Biochemist: A tyrosine on one of the target's strands lies against several binder residues at once. The target is a Roadblock/LAMTOR2 domain-containing protein from Desulfuromonas, and the binder is a nanobody, numbered sequentially rather than by an antibody scheme.

Target: MAKVSDFTKKLTALPGVGGYLLSQQGGNILAHNLQDPSYYRQWMEELLQQGAKANSTLGQHQEFRGVSLAVNDERMLLLFPVRQYSLLVVQEVQVGNEQLFQDISALIQDTVDNNN

Starting nanobody: QVQLVESGGGLVQAGGSLRLSCAVSGRTSSISAVGWFRQAPGKEREFVATIDTLFDATLYADSVKGRFTISRDTAKNMVFLQMNSLKIEDTALYYCAVVGDSPFVNLNRQEEYDYWGQGTQVTVSS

Predicted starting complex, target first:
């Protein structure tokens, strides 16, 4: 069993992570450091589902890894599936978004692999 | 590939307690969640509780919150449903079910569960 606190500690240690929300799909918020996490919860799950559908529909048989949303010049939202969980990360612009996306993806894979 | 055997059902008086067990065997490394569903006579099967295998987070149907507790023993590949304060309307055939290696699924939907046990009967009398 992976500990939520170990995962979130490693996540927030990645350069560029300004905030996060980890929620159970159709259920509880497991962890967050946001002021109003319920504001994000409903639409983040919907966006992840639509992104996964779009990946399948476009003939892409590659594994769906997540969604990036450019909110403005200063902020980006990154959304990831973690098995049955949804992870939202608020990214600080000073870090390259491609690198942070890959770093979070690797952390997720490591967490899943070490819990097999 | 995965086999599920429920046990622990029986007859119990209203207000009593019962603990159901689900033994999970076979290719268990690919299981993402284990859940309990129930079906009362003449009704559709409904979600009761589920526990995921990554963070052990739980989800309960509103009708059982505060009375039922789902847990698992990873070493023995067992999942348990502790049912307290039982009511007559809890009478049903209780099924254990598992979600395979599918990401991003709603654990309260029976359509997401790939493998099912045969069920164990719980009867609550007045």

How do they meet?

Structural biologist: The complexes are modeled, so every structure and binding outcome here is a prediction, not a measurement. That tyrosine is the target's Tyr85, and the nanobody's CDR2 loop gathers around it. CDR3 lies along target Gln25, Pro81 and Gln84.

Biochemist: The first step puts methionine in place of Asp52, valine in place of Phe55 and histidine in place of Asn106. What happens?

Structural biologist: In CDR2, Asp52 hydrogen-bonds to target Tyr85, while Phe55 sits among target Val4, Phe7, Leu22, Leu30 and Tyr85. Asn106, in CDR3, touches target Gln25. The variant ranks far lower and has no reliable pose. Lost hydrogen bonding and hydrophobic contact may both matter, but the changes can't be separated.

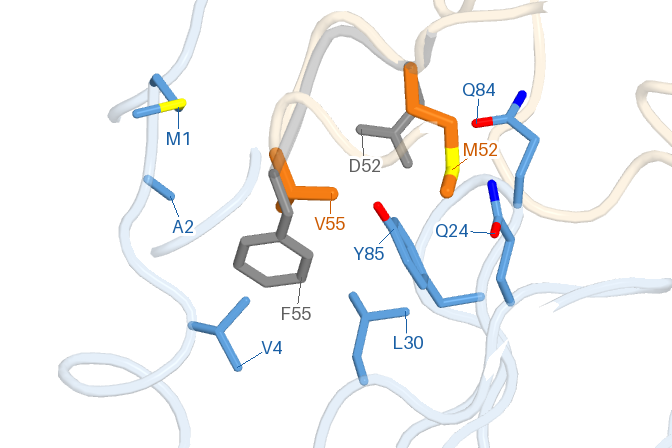
Valine for Phe55 and methionine for Asp52, overlaid on the earlier pose near target Val4, Leu30 and Tyr85, with old side chains gray, new ones orange and target residues blue. Only one of the repeated predictions is pictured each time, with dashes for its possible hydrogen bonds; the text goes by what most predictions agree on, which may be fewer bonds.

Biochemist: What about tyrosine in place of Pro103?

Structural biologist: This CDR3 proline only grazes target Arg83. The change is predicted to be neutral and isn't kept. Tyrosine brushes target Glu63, Phe64, Arg83 and Gln84, while binder Phe104 and Val105 lose some contact, so there seems to be no net gain.

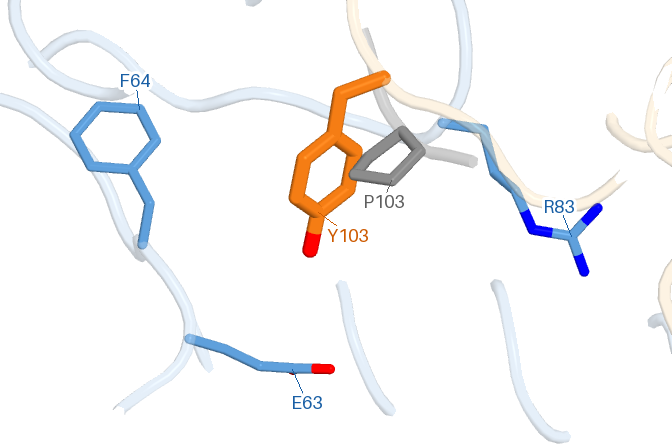
Tyrosine for Pro103, with target Glu63, Phe64 and Arg83.

Biochemist: And alanine in place of Leu54?

Structural biologist: Leu54 in CDR2 nestles against target Arg83, Tyr85, Thr111, Val112 and Asn115, and shares a backbone hydrogen bond with target Ala2. Alanine is disfavored by the calculation. The pose is uncertain, but a methyl group probably can't fill that space between strand and helix.

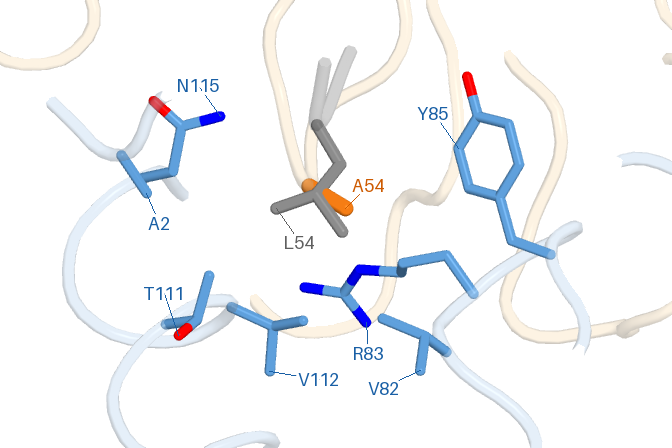
Alanine for Leu54, with target Tyr85, Thr111 and Val112.

Biochemist: Tyrosine in place of Phe55?

Structural biologist: Phe55 occupies the largely nonpolar pocket around target Val4, Phe7 and Leu22. Tyrosine ranks lower, with no dependable placement. Its hydroxyl may crowd the pocket or be buried without a partner.

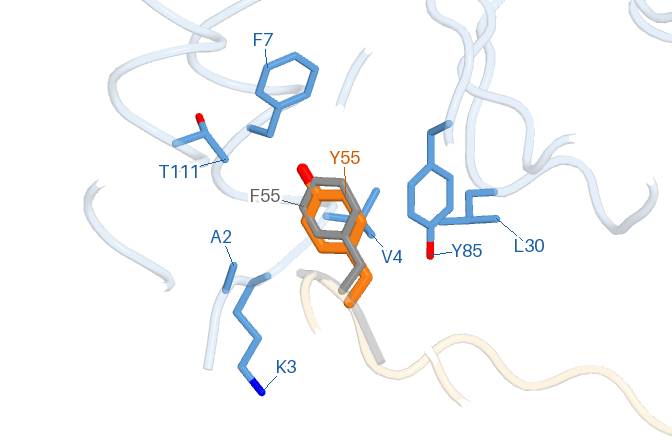
Tyrosine for Phe55, with target Val4, Phe7 and Leu30.

Biochemist: How does leucine in place of Phe55 fare?

Structural biologist: The ring it replaces also reaches target Ala2, Lys3 and Thr111. Leucine is predicted to be strongly deleterious, and no clear pose emerges. Hydrophobicity alone seems insufficient, as a shorter, branched side chain may fit this pocket poorly.

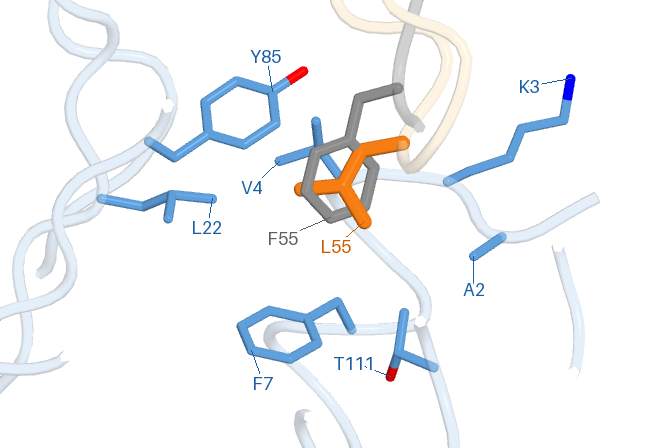
Leucine for Phe55, with target Phe7, Leu22 and Tyr85.

Biochemist: Now take asparagine in place of Ser32, asparagine in place of Asp52 and threonine in place of Phe104.

Structural biologist: Ser32 in CDR1 skims target Arg83 and Gln84, and Asp52 bonds to target Tyr85. Phe104 in CDR3 rests on target Gln25, Leu48, Gln49 and Pro81, its backbone bonded to that of target Arg83. The calculation strongly disfavors this set. Losing the ring is a plausible cause, though without a trustworthy pose or separate changes that remains a guess.

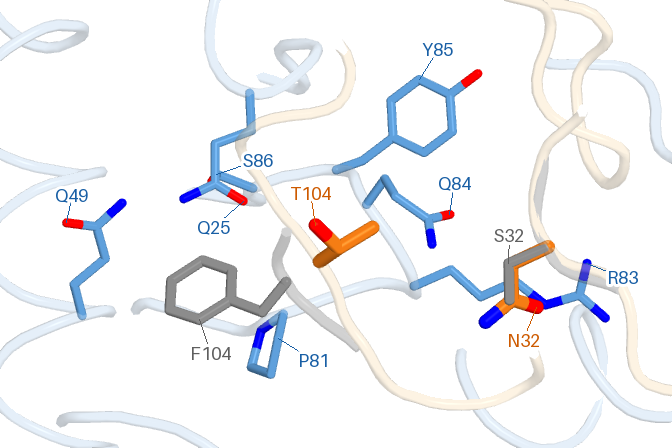
Threonine for Phe104 and asparagine for Ser32, overlaid on the earlier pose near target Gln49, Pro81 and Arg83.

Biochemist: What does valine in place of Leu107 do?

Structural biologist: Leu107 in CDR3 leans on target Gln84. The variant ranks about level, so the starting design remains the current lead. Valine keeps that contact, suggesting leucine's extra length isn't needed.

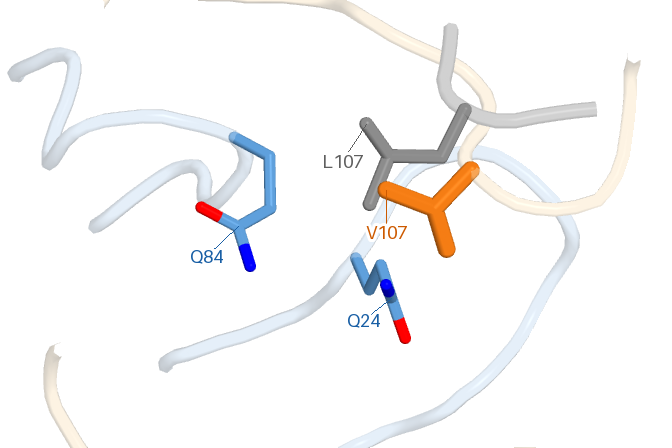
Valine for Leu107, with target Gln24 and Gln84.

Biochemist: The next step has methionine in place of Phe55, glutamine in place of Pro103 and asparagine in place of Val105.

Structural biologist: Phe55 fills its pocket, Pro103 grazes target Arg83, and Val105 in CDR3 touches target Gln84. Together the changes are predicted to be neutral, and none is kept. Methionine still reaches target Lys3, Val4, Phe7 and Tyr85. Gln103 meets target Pro81, and Asn105 makes a backbone hydrogen bond to target Gln25. Binder Asp56 gains a salt bridge with target Lys3, and binder Thr58 a backbone hydrogen bond to target Gln24. Flexible methionine may adapt better than leucine, or the other gains may mask its cost.

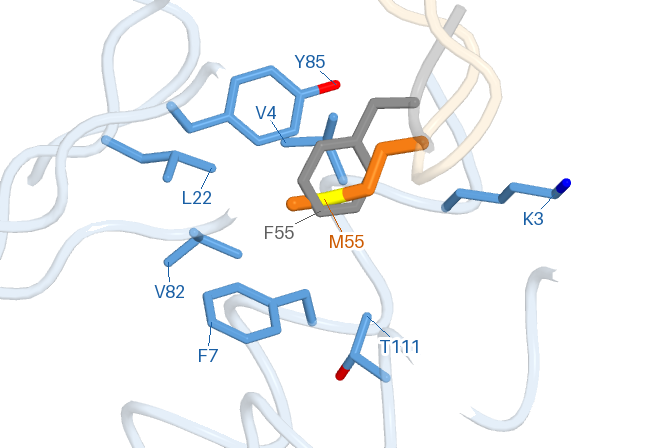
Methionine for Phe55, with target Val4, Phe7 and Tyr85.

Biochemist: And serine in place of Leu54, glutamine in place of Leu59 and leucine in place of Asn106?

Structural biologist: Leu54 lies against target Tyr85 and Val112, Leu59 in CDR2 brushes target Gln24, Gly26 and Gly27, and Asn106 touches target Gln25. This combination ranks lower, with its pose unresolved. The alanine result suggests that shrinking Leu54 contributes, though the other changes may too.

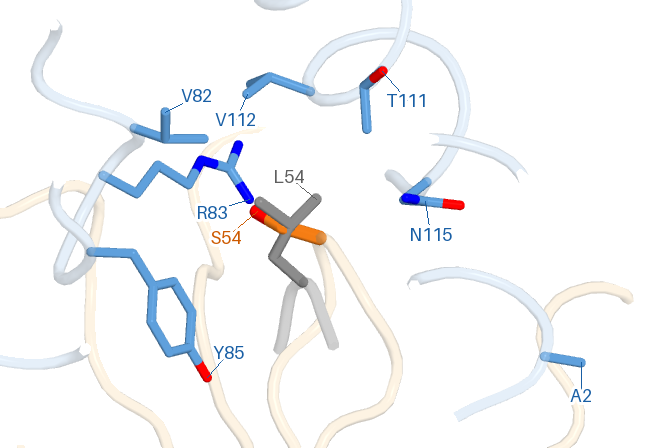
Serine for Leu54, with target Tyr85, Val112 and Asn115.

Biochemist: What about alanine in place of Ser32?

Structural biologist: Ser32 has only glancing contact with target Arg83 and Gln84. Alanine is favored by the calculation, and this design becomes the current lead. Its own contacts stay light, but binder Asp101 gains a salt bridge with target Arg83, while binder Phe55, Ala57 and Phe104 shed some packing. The benefit may be indirect, through a small resettling of the loops.

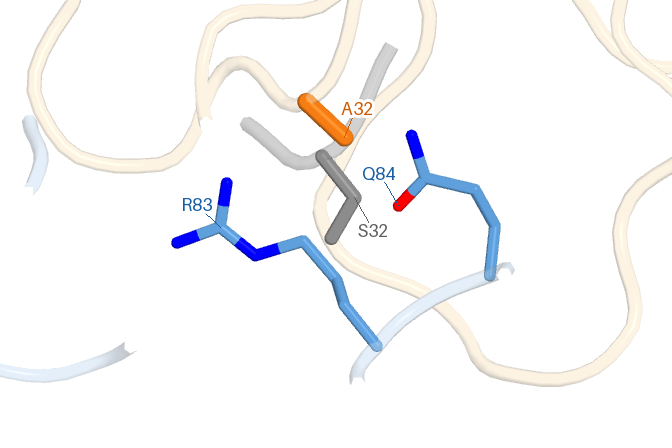
Alanine for Ser32, with target Arg83 and Gln84.

Biochemist: On that background, valine in place of Ala57?

Structural biologist: Ala57 in CDR2 rests on target Leu30. Valine is predicted to be deleterious. It meets target Gln24 and Tyr85 and makes a backbone hydrogen bond to target Gln84, but the pose shifts. Despite other new contacts, binder Thr53 loses its hydrogen bond to target Arg83, and binder Leu54 leaves target Asn115. The branched side chain is probably too bulky for the earlier arrangement.

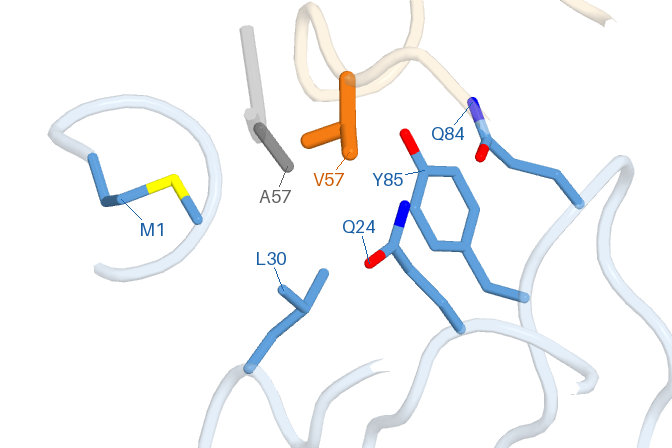
Valine for Ala57, with target Gln24, Leu30 and Tyr85.

Biochemist: Proline in place of Val105?

Structural biologist: In the current lead, Val105 merely skims target Gln25 and Gln84. Proline ranks higher and is carried forward with Ala32. It lies against target Arg83 and Gln84 and makes a backbone hydrogen bond to target Gln25. Backbone hydrogen bonds also return between binder Thr53 and target Asn115, and binder Leu54 and target Ala2, although the Asp101 salt bridge goes. Proline may hold CDR3 in a shape that seats both loops well.

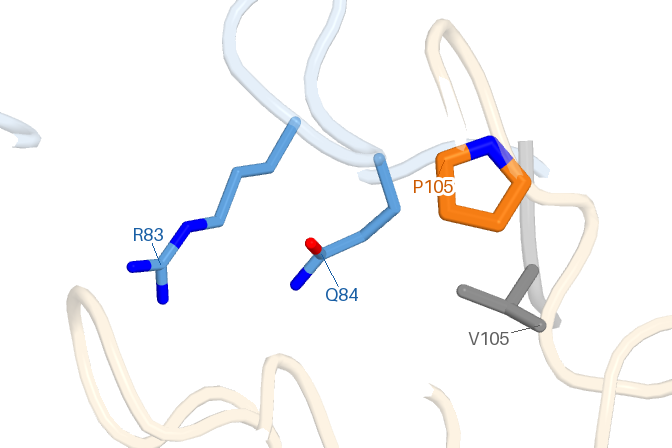
Proline for Val105, with target Arg83 and Gln84.

Biochemist: How about glycine in place of Phe104?

Structural biologist: Phe104 now covers target Gln25, Leu48, Gln49, Pro81 and Gln84. Glycine is heavily disfavored by the calculation. It keeps only faint contact with target Gln84, and CDR2 loses the backbone bonds it just regained. The ring appears to be an anchor, and glycine may also loosen the loop.

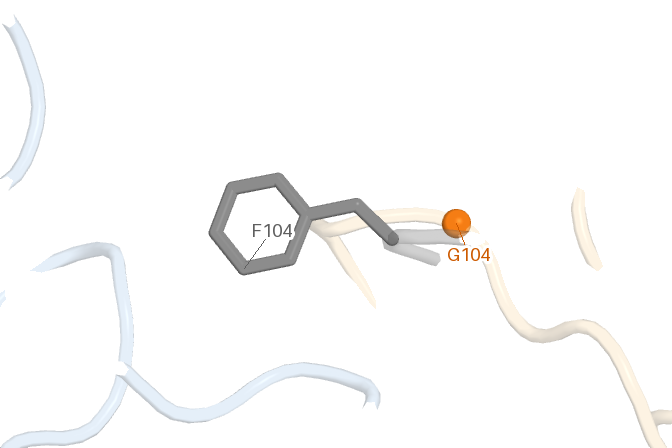
Glycine for Phe104, with the old binder laid onto the new pose.

Biochemist: What does tyrosine in place of Pro103 do in the current lead?

Structural biologist: Here Pro103 lightly touches target Pro81 and Arg83. This time tyrosine ranks lower. It hydrogen-bonds to the backbone of target Phe64 and presses against that residue and target Pro81, so the contacts don't explain the drop.

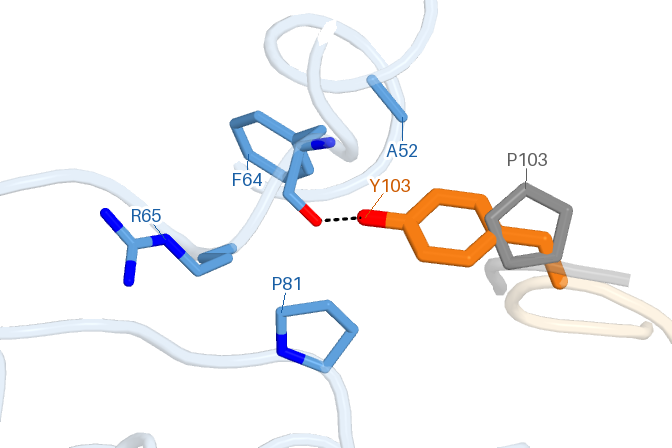
Tyrosine for Pro103, with target Ala52, Phe64 and Pro81.

Biochemist: And histidine in place of Ser29, glutamine in place of Ala32 and tryptophan in place of Pro103?

Structural biologist: All have marginal contacts: Ser29 in CDR1 with target Asn116, Ala32 with target Arg83, and Pro103 with target Pro81 and Arg83. The set is predicted to be beneficial and is kept. Trp103 lies on target Gly51, Ala52 and Pro81, Gln32 settles against target Arg83, and His29 stays peripheral. Binder Thr58 and Phe104 gain backbone hydrogen bonds to target Gln24 and Gln25, respectively. The small helix residues may offer tryptophan a flat shelf that tyrosine doesn't settle on, but no single change can take the credit.

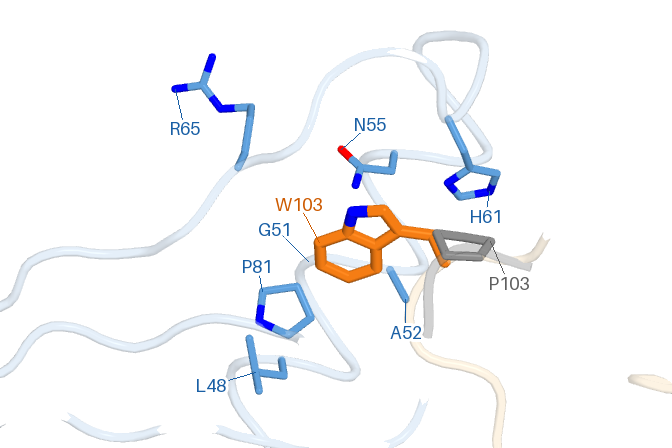
Tryptophan for Pro103, with target Gly51, Ala52 and Pro81.

Biochemist: Which design comes out best overall?

Structural biologist: That one, carrying His29, Gln32, Trp103 and Pro105. It ranks far higher than the start, though confidence in its predicted interface is moderate.

Final nanobody: QVQLVESGGGLVQAGGSLRLSCAVSGRTHSIQAVGWFRQAPGKEREFVATIDTLFDATLYADSVKGRFTISRDTAKNMVFLQMNSLKIEDTALYYCAVVGDSWFPNLNRQEEYDYWGQGTQVTVSS

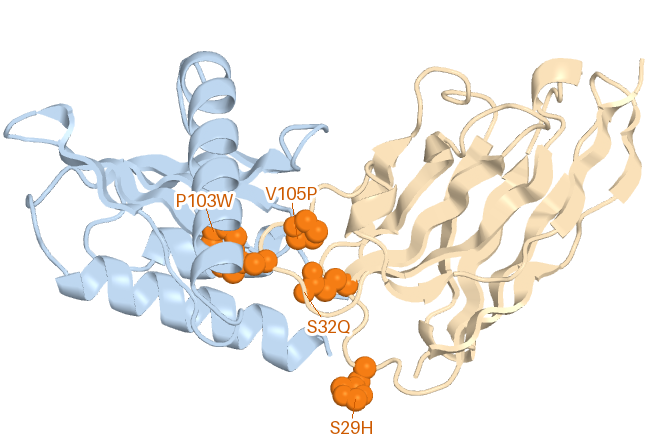
The final complex, with the target pale blue, the binder pale orange and side chains that differ from the start as orange spheres.

Biochemist: So what does this target want from a binder?

Structural biologist: The predictions favor well-fitted hydrophobic anchors: Leu54 between target Tyr85 and the terminal helix, Phe55 in the pocket by target Phe7, and Phe104 against target Leu48 and Pro81. Around them, the best design keeps hydrogen bonds from binder Asp52 and Thr53 to the target's Arg83 to Tyr85 stretch, though their value is never isolated.

On the binder, they also favor a small residue at 57, proline at 105 and, as a set, histidine at 29, glutamine at 32 and tryptophan at 103. Position 107 accepts leucine or valine. They argue against shrinking 54 or 104, valine at 57, tyrosine at 103, and leucine or tyrosine at 55, where the only replacement tolerated is methionine, seen alongside other changes.